Sequence changes in a minibinder against ribosomal RNA small subunit methyltransferase D

The target is ribosomal RNA small subunit methyltransferase D from Verrucomicrobiota, or possibly one domain of it. The site is formed mainly by helices and loops, and combines leucines and prolines with polar and charged side chains.

Target sequence: MALRVISGTAGGLLLEVPRGVEIRPALGRVKGAIFSSLGEWIVDKRVLDLYAGTGSLGIEALSRGAREATFVDLANSCCRAIRHNLLKTGFTGQVIEADALRFLLRDQHQYDIVFASPPYEKKALILDQHPLLSSVPPRLAPHGLLIWEFFRRNQLEHPAPWRVRWQRRAGETIVVMLELEG

Starting design, a helical minibinder of 63 residues: VTQAEYAQRFPAKALVEFVAAASGTPTHRLFTPEDKALLAERFGEANLRKVLEAEREWLERNR

Predicted complex (target, then binder):
Amino acid sequence: MALRVISGTAGGLLLEVPRGVEIRPALGRVKGAIFSSLGEWIVDKRVLDLYAGTGSLGIEALSRGAREATFVDLANSCCRAIRHNLLKTGFTGQVIEADALRFLLRDQHQYDIVFASPPYEKKALILDQHPLLSSVPPRLAPHGLLIWEFFRRNQLEHPAPWRVRWQRRAGETIVVMLELEG
Amino acid sequence: VTQAEYAQRFPAKALVEFVAAASGTPTHRLFTPEDKALLAERFGEANLRKVLEAEREWLERNR
């Protein structure tokens, strides 16, 4: 399966996928749903791509006019692929080989949009106590968004202090767009 | 959501479990002194205490 930038200045460009990395089957539909919802709001925004994998989400944002992107992944092979893909597209970005939660604790920057696509928790779980919900807010700029992909059998019931702006199912994935209340 | 409500819901045990899973084999600590200072600064002393308790329990189980 070929992984491509969908739209923007790098639209159509093939992205390298490291050996042994699984591409989520609905990734194209997930990207379509996310970026259709964001529209032109993404222009000039600061992006953080957690659990970045190949960097597909952050690179798509750059292609559509985001100001800058930081990519975080624990796997060295993913980080190398992200660097290669950035070079291939001509974009620049920071690539950090780290655990996402440790990165969030240690980072000092703020972002307008945070993507998080952690490995699926396949049990049917209520995610209201997931550490992303607490760890992301200190890194969000005003009006910032958390876009979180999780397995379709998981759900958010009362994710205070977050409000669900938008939710969509794409195959085995639920994608939620979250913003902070108040 | 008030600061107090936010502090009561802080997922200290889950945070420790996720961070520990990323670290691999057991270590003598999961958070450096610098991490603990950041936890206190960002989440308050009460939440730091919860994280330290969860860390201690995790390390005990994984000795």

All structures and binding changes described here are computational predictions, not observations. Each variant is compared with the baseline, the best design up to that point, and all changes are in the binder.

The verdict on Phe43Leu is much poorer predicted binding. Binder Phe43, in helix 3, rests against target Pro138, and with leucine the binder can no longer be placed reliably. A proline ring often favors an aromatic face, which leucine cannot supply.

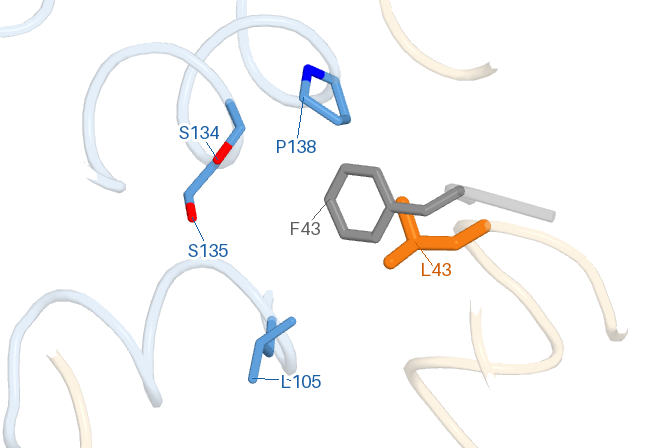
Phe43Leu, with the old side chain in gray, the new one in orange, and target Leu105, Ser134, Ser135 and Pro138 in blue. Dashes in these pictures mark polar contacts in a single prediction; the text goes by what most predictions agree on, which may be fewer bonds.

Ala22Ser is a loss for predicted binding. Binder Ala22, in helix 2, lies against target Asp99. Serine could in principle hydrogen-bond to that carboxylate, but the variant's position is too uncertain to show this. Its weaker helix preference may be the cost.

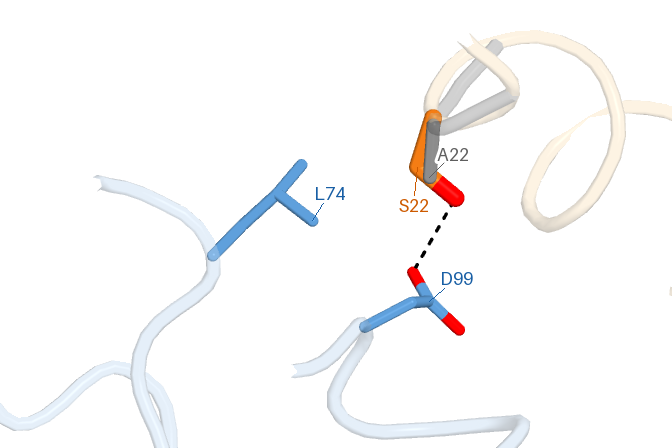
Ala22Ser with target Leu74 and Asp99.

Set against the baseline, the Leu30Gln + Phe43Ala variant is predicted to bind far worse. Binder Leu30, in a loop, hydrogen-bonds to target Arg102 through its backbone, as glutamine also could, while alanine removes the ring that meets target Pro138. No dependable complex emerges, and the two effects cannot be separated.

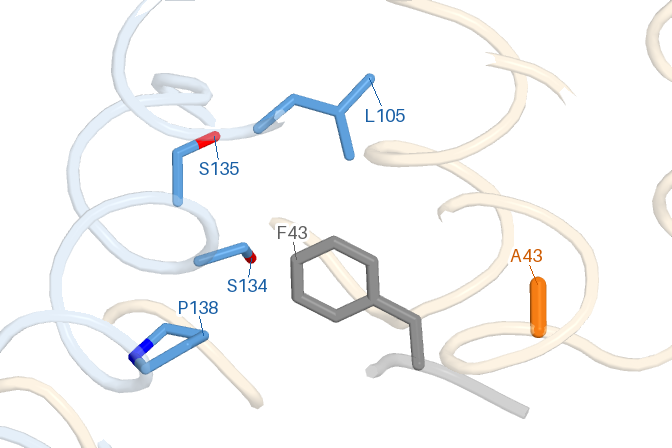
Phe43Ala, laid onto the earlier design's pose, with target Leu105, Ser134, Ser135 and Pro138.

Incorporating Tyr6Phe is expected to reduce affinity sharply. Binder Tyr6, in helix 1, contacts target Ser134 and Pro161 and hydrogen-bonds to the Ser134 backbone. Phenylalanine lacks the hydroxyl, and the binder's placement becomes uncertain, suggesting that this bond matters in the starting design.

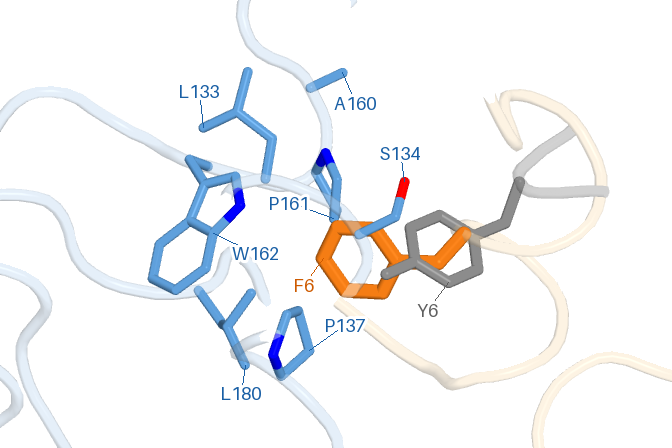
Tyr6Phe, laid onto the earlier design's pose, with target residues including Ser134, Ala160 and Pro161.

The result for Arg9Gln + Asp35Glu is greatly improved predicted binding. In binder helix 1, Arg9 only grazes target Asp128, Gln129, His158 and Ala160, and Gln9 grazes just Gln129. In helix 3, Glu35 keeps the aspartate's salt bridges to target Arg102 and Arg106 and its contact with Leu105, and now also lies along Arg106. The longer side chain may fit these arginines better, although this variant alone cannot assign the credit. Both changes enter the baseline.

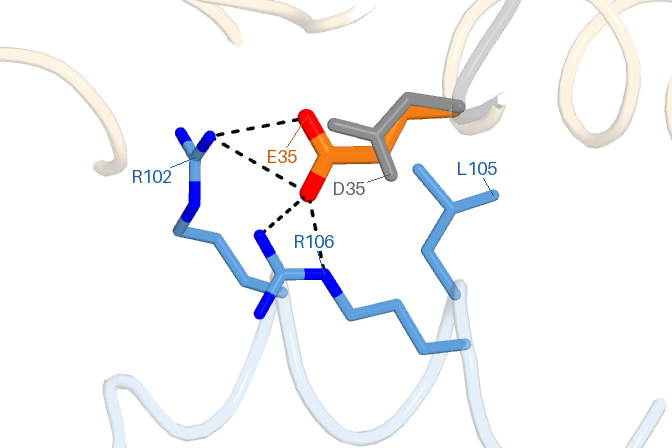
Asp35Glu with target Arg102, Leu105 and Arg106.

Phe10Leu is a large loss for modelled binding. Binder Phe10, in the loop after helix 1, sits against target Ser134, whereas the leucine variant has no well-defined docking position. Leucine may cover this surface less well than a flat ring.

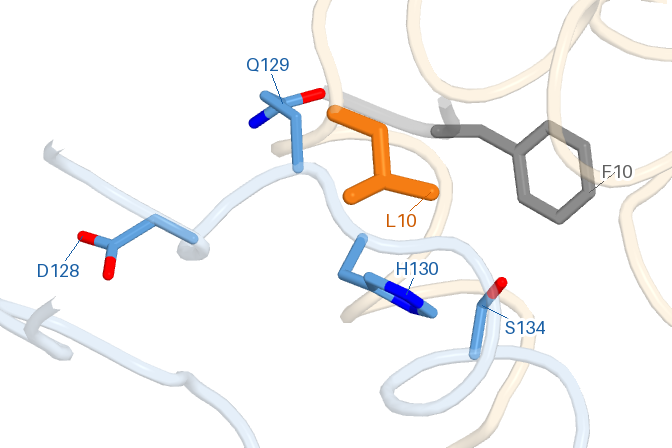
Phe10Leu, laid onto the earlier design's pose, with target Asp128, Gln129, His130 and Ser134.

Compared with the baseline, Phe10Ile + Leu15Ala has far worse computed binding. It replaces the ring beside target Ser134 and shortens binder Leu15, which reaches from helix 2 to target Leu101 and Pro131. The resulting complex is uncertain, and lost nonpolar surface at either position could be responsible.

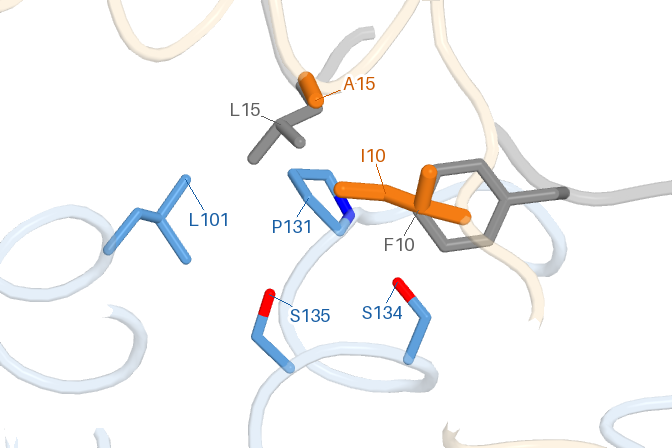
Phe10Ile + Leu15Ala with target Leu101, Pro131, Ser134 and Ser135.

Incorporating Phe43Leu, now alongside Gln9 and Glu35, is predicted to reduce affinity greatly. Whereas the phenylalanine meets target Pro138, leucine makes no lasting contact with the target. The same result in two backgrounds suggests that the ring's reach or shape is needed.

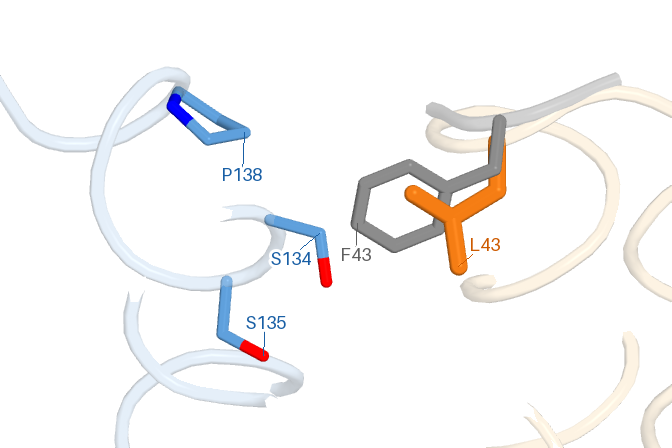
Phe43Leu with target Ser134, Ser135 and Pro138.

The outcome of Glu35Asn + Phe43Leu is much poorer predicted binding. Neutral asparagine cannot form salt bridges with target Arg102 and Arg106, the ring at target Pro138 is gone, and the binder finds no reliable position. Because Phe43Leu is already very costly alone, this says little about Asn35.

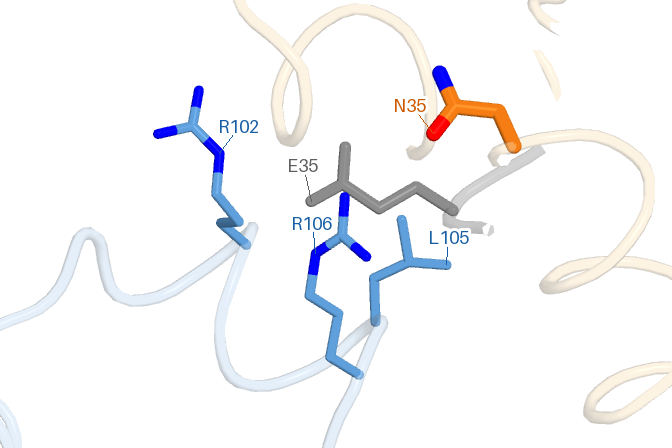
Glu35Asn with target Arg102, Leu105 and Arg106.

Gln9Arg is predicted to be binding-neutral. The glutamine only brushes target Gln129, and the restored arginine brushes Gln129 and Ala160. This reversal leaves Asp35Glu as the sole difference from the start, so the earlier gain can be attributed to it. The baseline keeps Gln9.

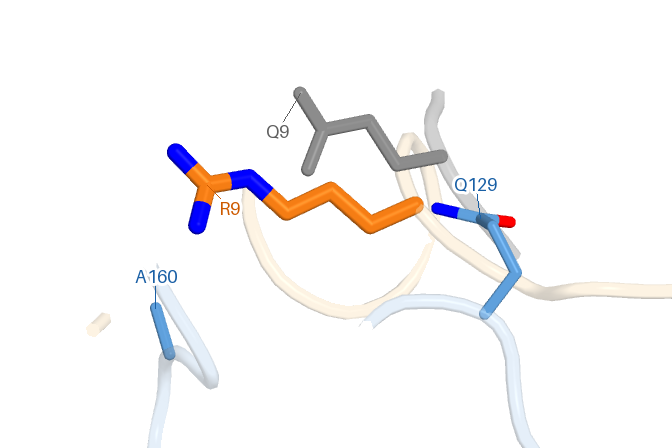
Gln9Arg with target Gln129 and Ala160.

Against the baseline, the Tyr6Lys variant has roughly equivalent modelled binding. Binder Tyr6 here contacts target Ser134, Ala160 and Pro161, while lysine holds no steady contact, so the contacts do not explain the result. The tyrosine's earlier hydrogen bond is absent from this baseline, which may make the position more tolerant than it was for Tyr6Phe. Tyr6 is retained.

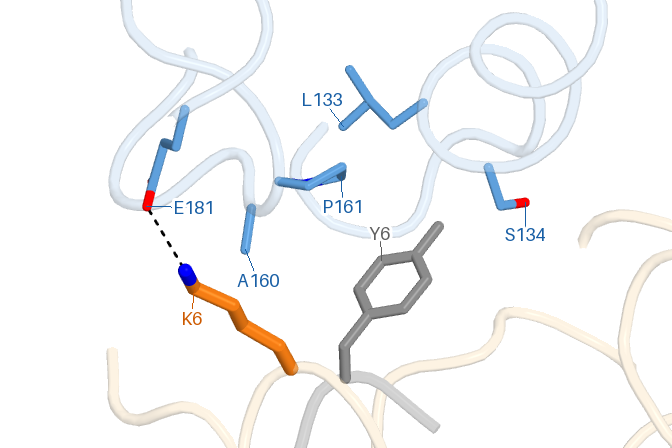
Tyr6Lys with target Leu133, Ser134, Ala160, Pro161 and Glu181.

Introducing Leu39Ile is expected to lower affinity steeply. Binder Leu39, in helix 3, meets target Leu105, and with isoleucine the complex is poorly defined. As the two are isomers, shape is the likely cause: branching next to the backbone may suit neither the helix nor this contact.

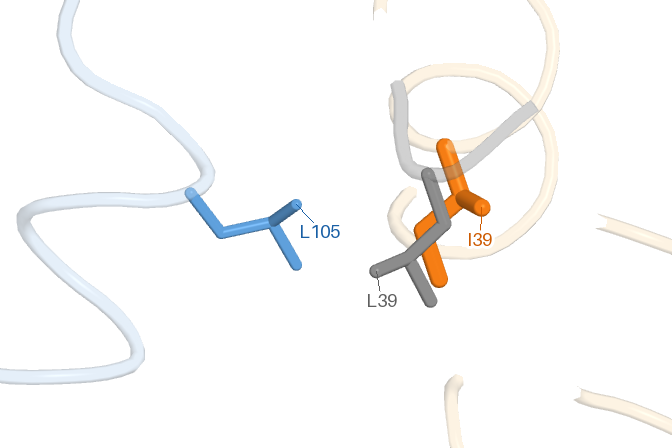
Leu39Ile with target Leu105.

The verdict on Pro11Asn is improved predicted binding. The binder's loop proline leans on target Gln129 and Ser134, whereas asparagine hydrogen-bonds to Gln129. Contacts also shift elsewhere: binder Tyr6 leaves target Ser134 and Pro161 for Pro137 and Pro138, binder Val1 gains target Leu180, and binder Leu15 loses target Pro131. The benefit may come from the new bond, from a freer loop, or from both. Asn11 joins the baseline.

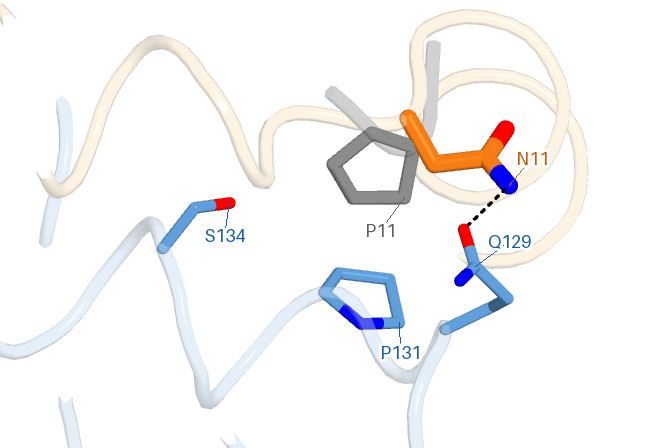
Pro11Asn with target Gln129, Pro131 and Ser134.

Tyr6Trp + Gln9Asp is a loss for computed binding. Tryptophan keeps the tyrosine's contacts with target Pro137 and Pro138, but aspartate only skims target Ala160 and Pro161, where Gln9 had settled against Ala160. Binder Phe10 also loses target Ser134, and binder Ala14 loses target Pro131. Either the bulkier ring or the shorter, charged side chain could be disturbing this region.

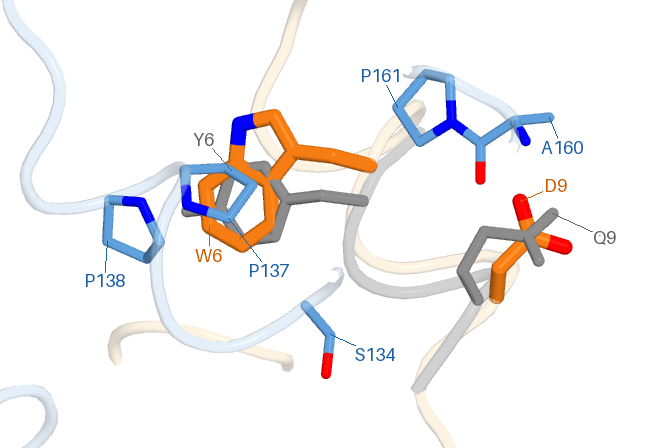
Tyr6Trp + Gln9Asp with target Ser134, Pro137, Pro138, Ala160 and Pro161.

Weighed against the baseline, the Leu15Tyr variant is predicted to bind better. The leucine rests on target Leu101, while tyrosine makes only glancing contact with Leu101, Leu105, Pro131 and Ser135. Binder Phe18 loses target Leu101, and binder Val19 loses target Arg102. These contacts do not account for the gain. Tyr15 is carried forward.

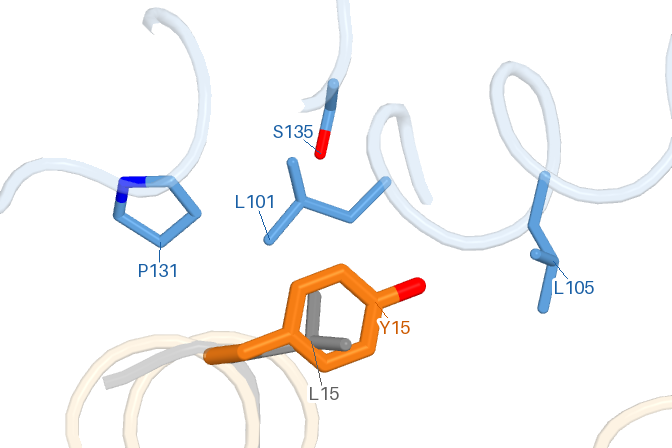
Leu15Tyr with target Leu101, Leu105, Pro131 and Ser135.

Incorporating Phe10Tyr is expected to reduce affinity greatly. The phenylalanine lies against target Ser134, but tyrosine scarcely reaches it, and a new contact between binder Val1 and target Glu181 does not compensate. The added hydroxyl may be poorly accommodated, pushing the ring out of place.

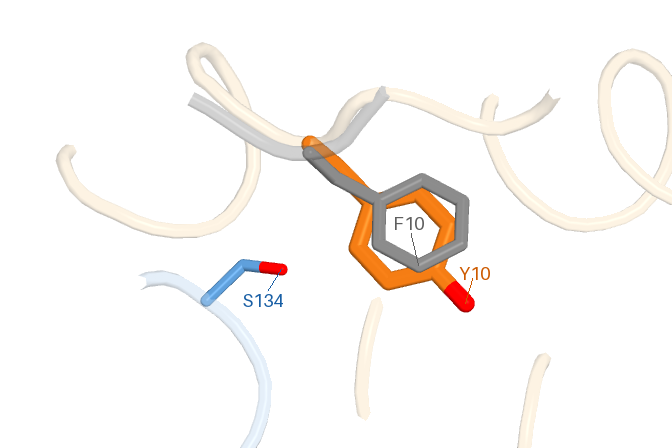
Phe10Tyr with target Ser134.

The best design overall carries Arg9Gln + Pro11Asn + Leu15Tyr + Asp35Glu. It is predicted to bind far better than the starting design, and its interface is modelled with confidence.

Final sequence: VTQAEYAQQFNAKAYVEFVAAASGTPTHRLFTPEEKALLAERFGEANLRKVLEAEREWLERNR

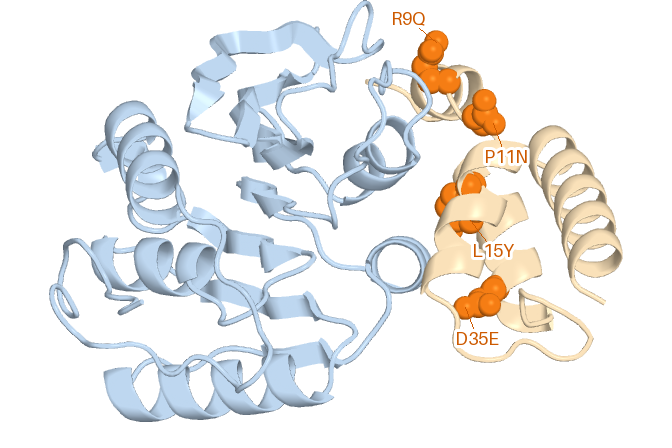
The final complex, with the target in pale blue, the binder in pale orange, and side chains that differ from the start as orange spheres.

Against this target, the predictions favor an acidic anchor surrounded by closely fitted nonpolar side chains. At binder position 35, glutamate is preferred to aspartate for pairing with target Arg102 and Arg106. Binder Leu38 and Leu39 cover target Leu105, and binder Phe18 meets target His130 and Pro131. Hydrogen bonds run from binder Ser23 and the Leu30 backbone to target Arg102, and from binder Arg42 to the target backbone at Leu104 and Leu105. Of these supporting residues, only Leu39 is tested alone.

Around target Ser134, the predictions favor phenylalanine at binder positions 10 and 43, the latter having begun against target Pro138. They also favor asparagine at 11 to hydrogen-bond with target Gln129, and tyrosine at 15, for reasons that remain unclear. Position 9 accepts glutamine or arginine, while the importance of Tyr6 appears to depend on the background. The changes to avoid, on these predictions, are leucine or tyrosine at 10, leucine at 43, isoleucine at 39, serine at 22, the pair Tyr6Trp + Gln9Asp and, at least in the starting design, phenylalanine at 6.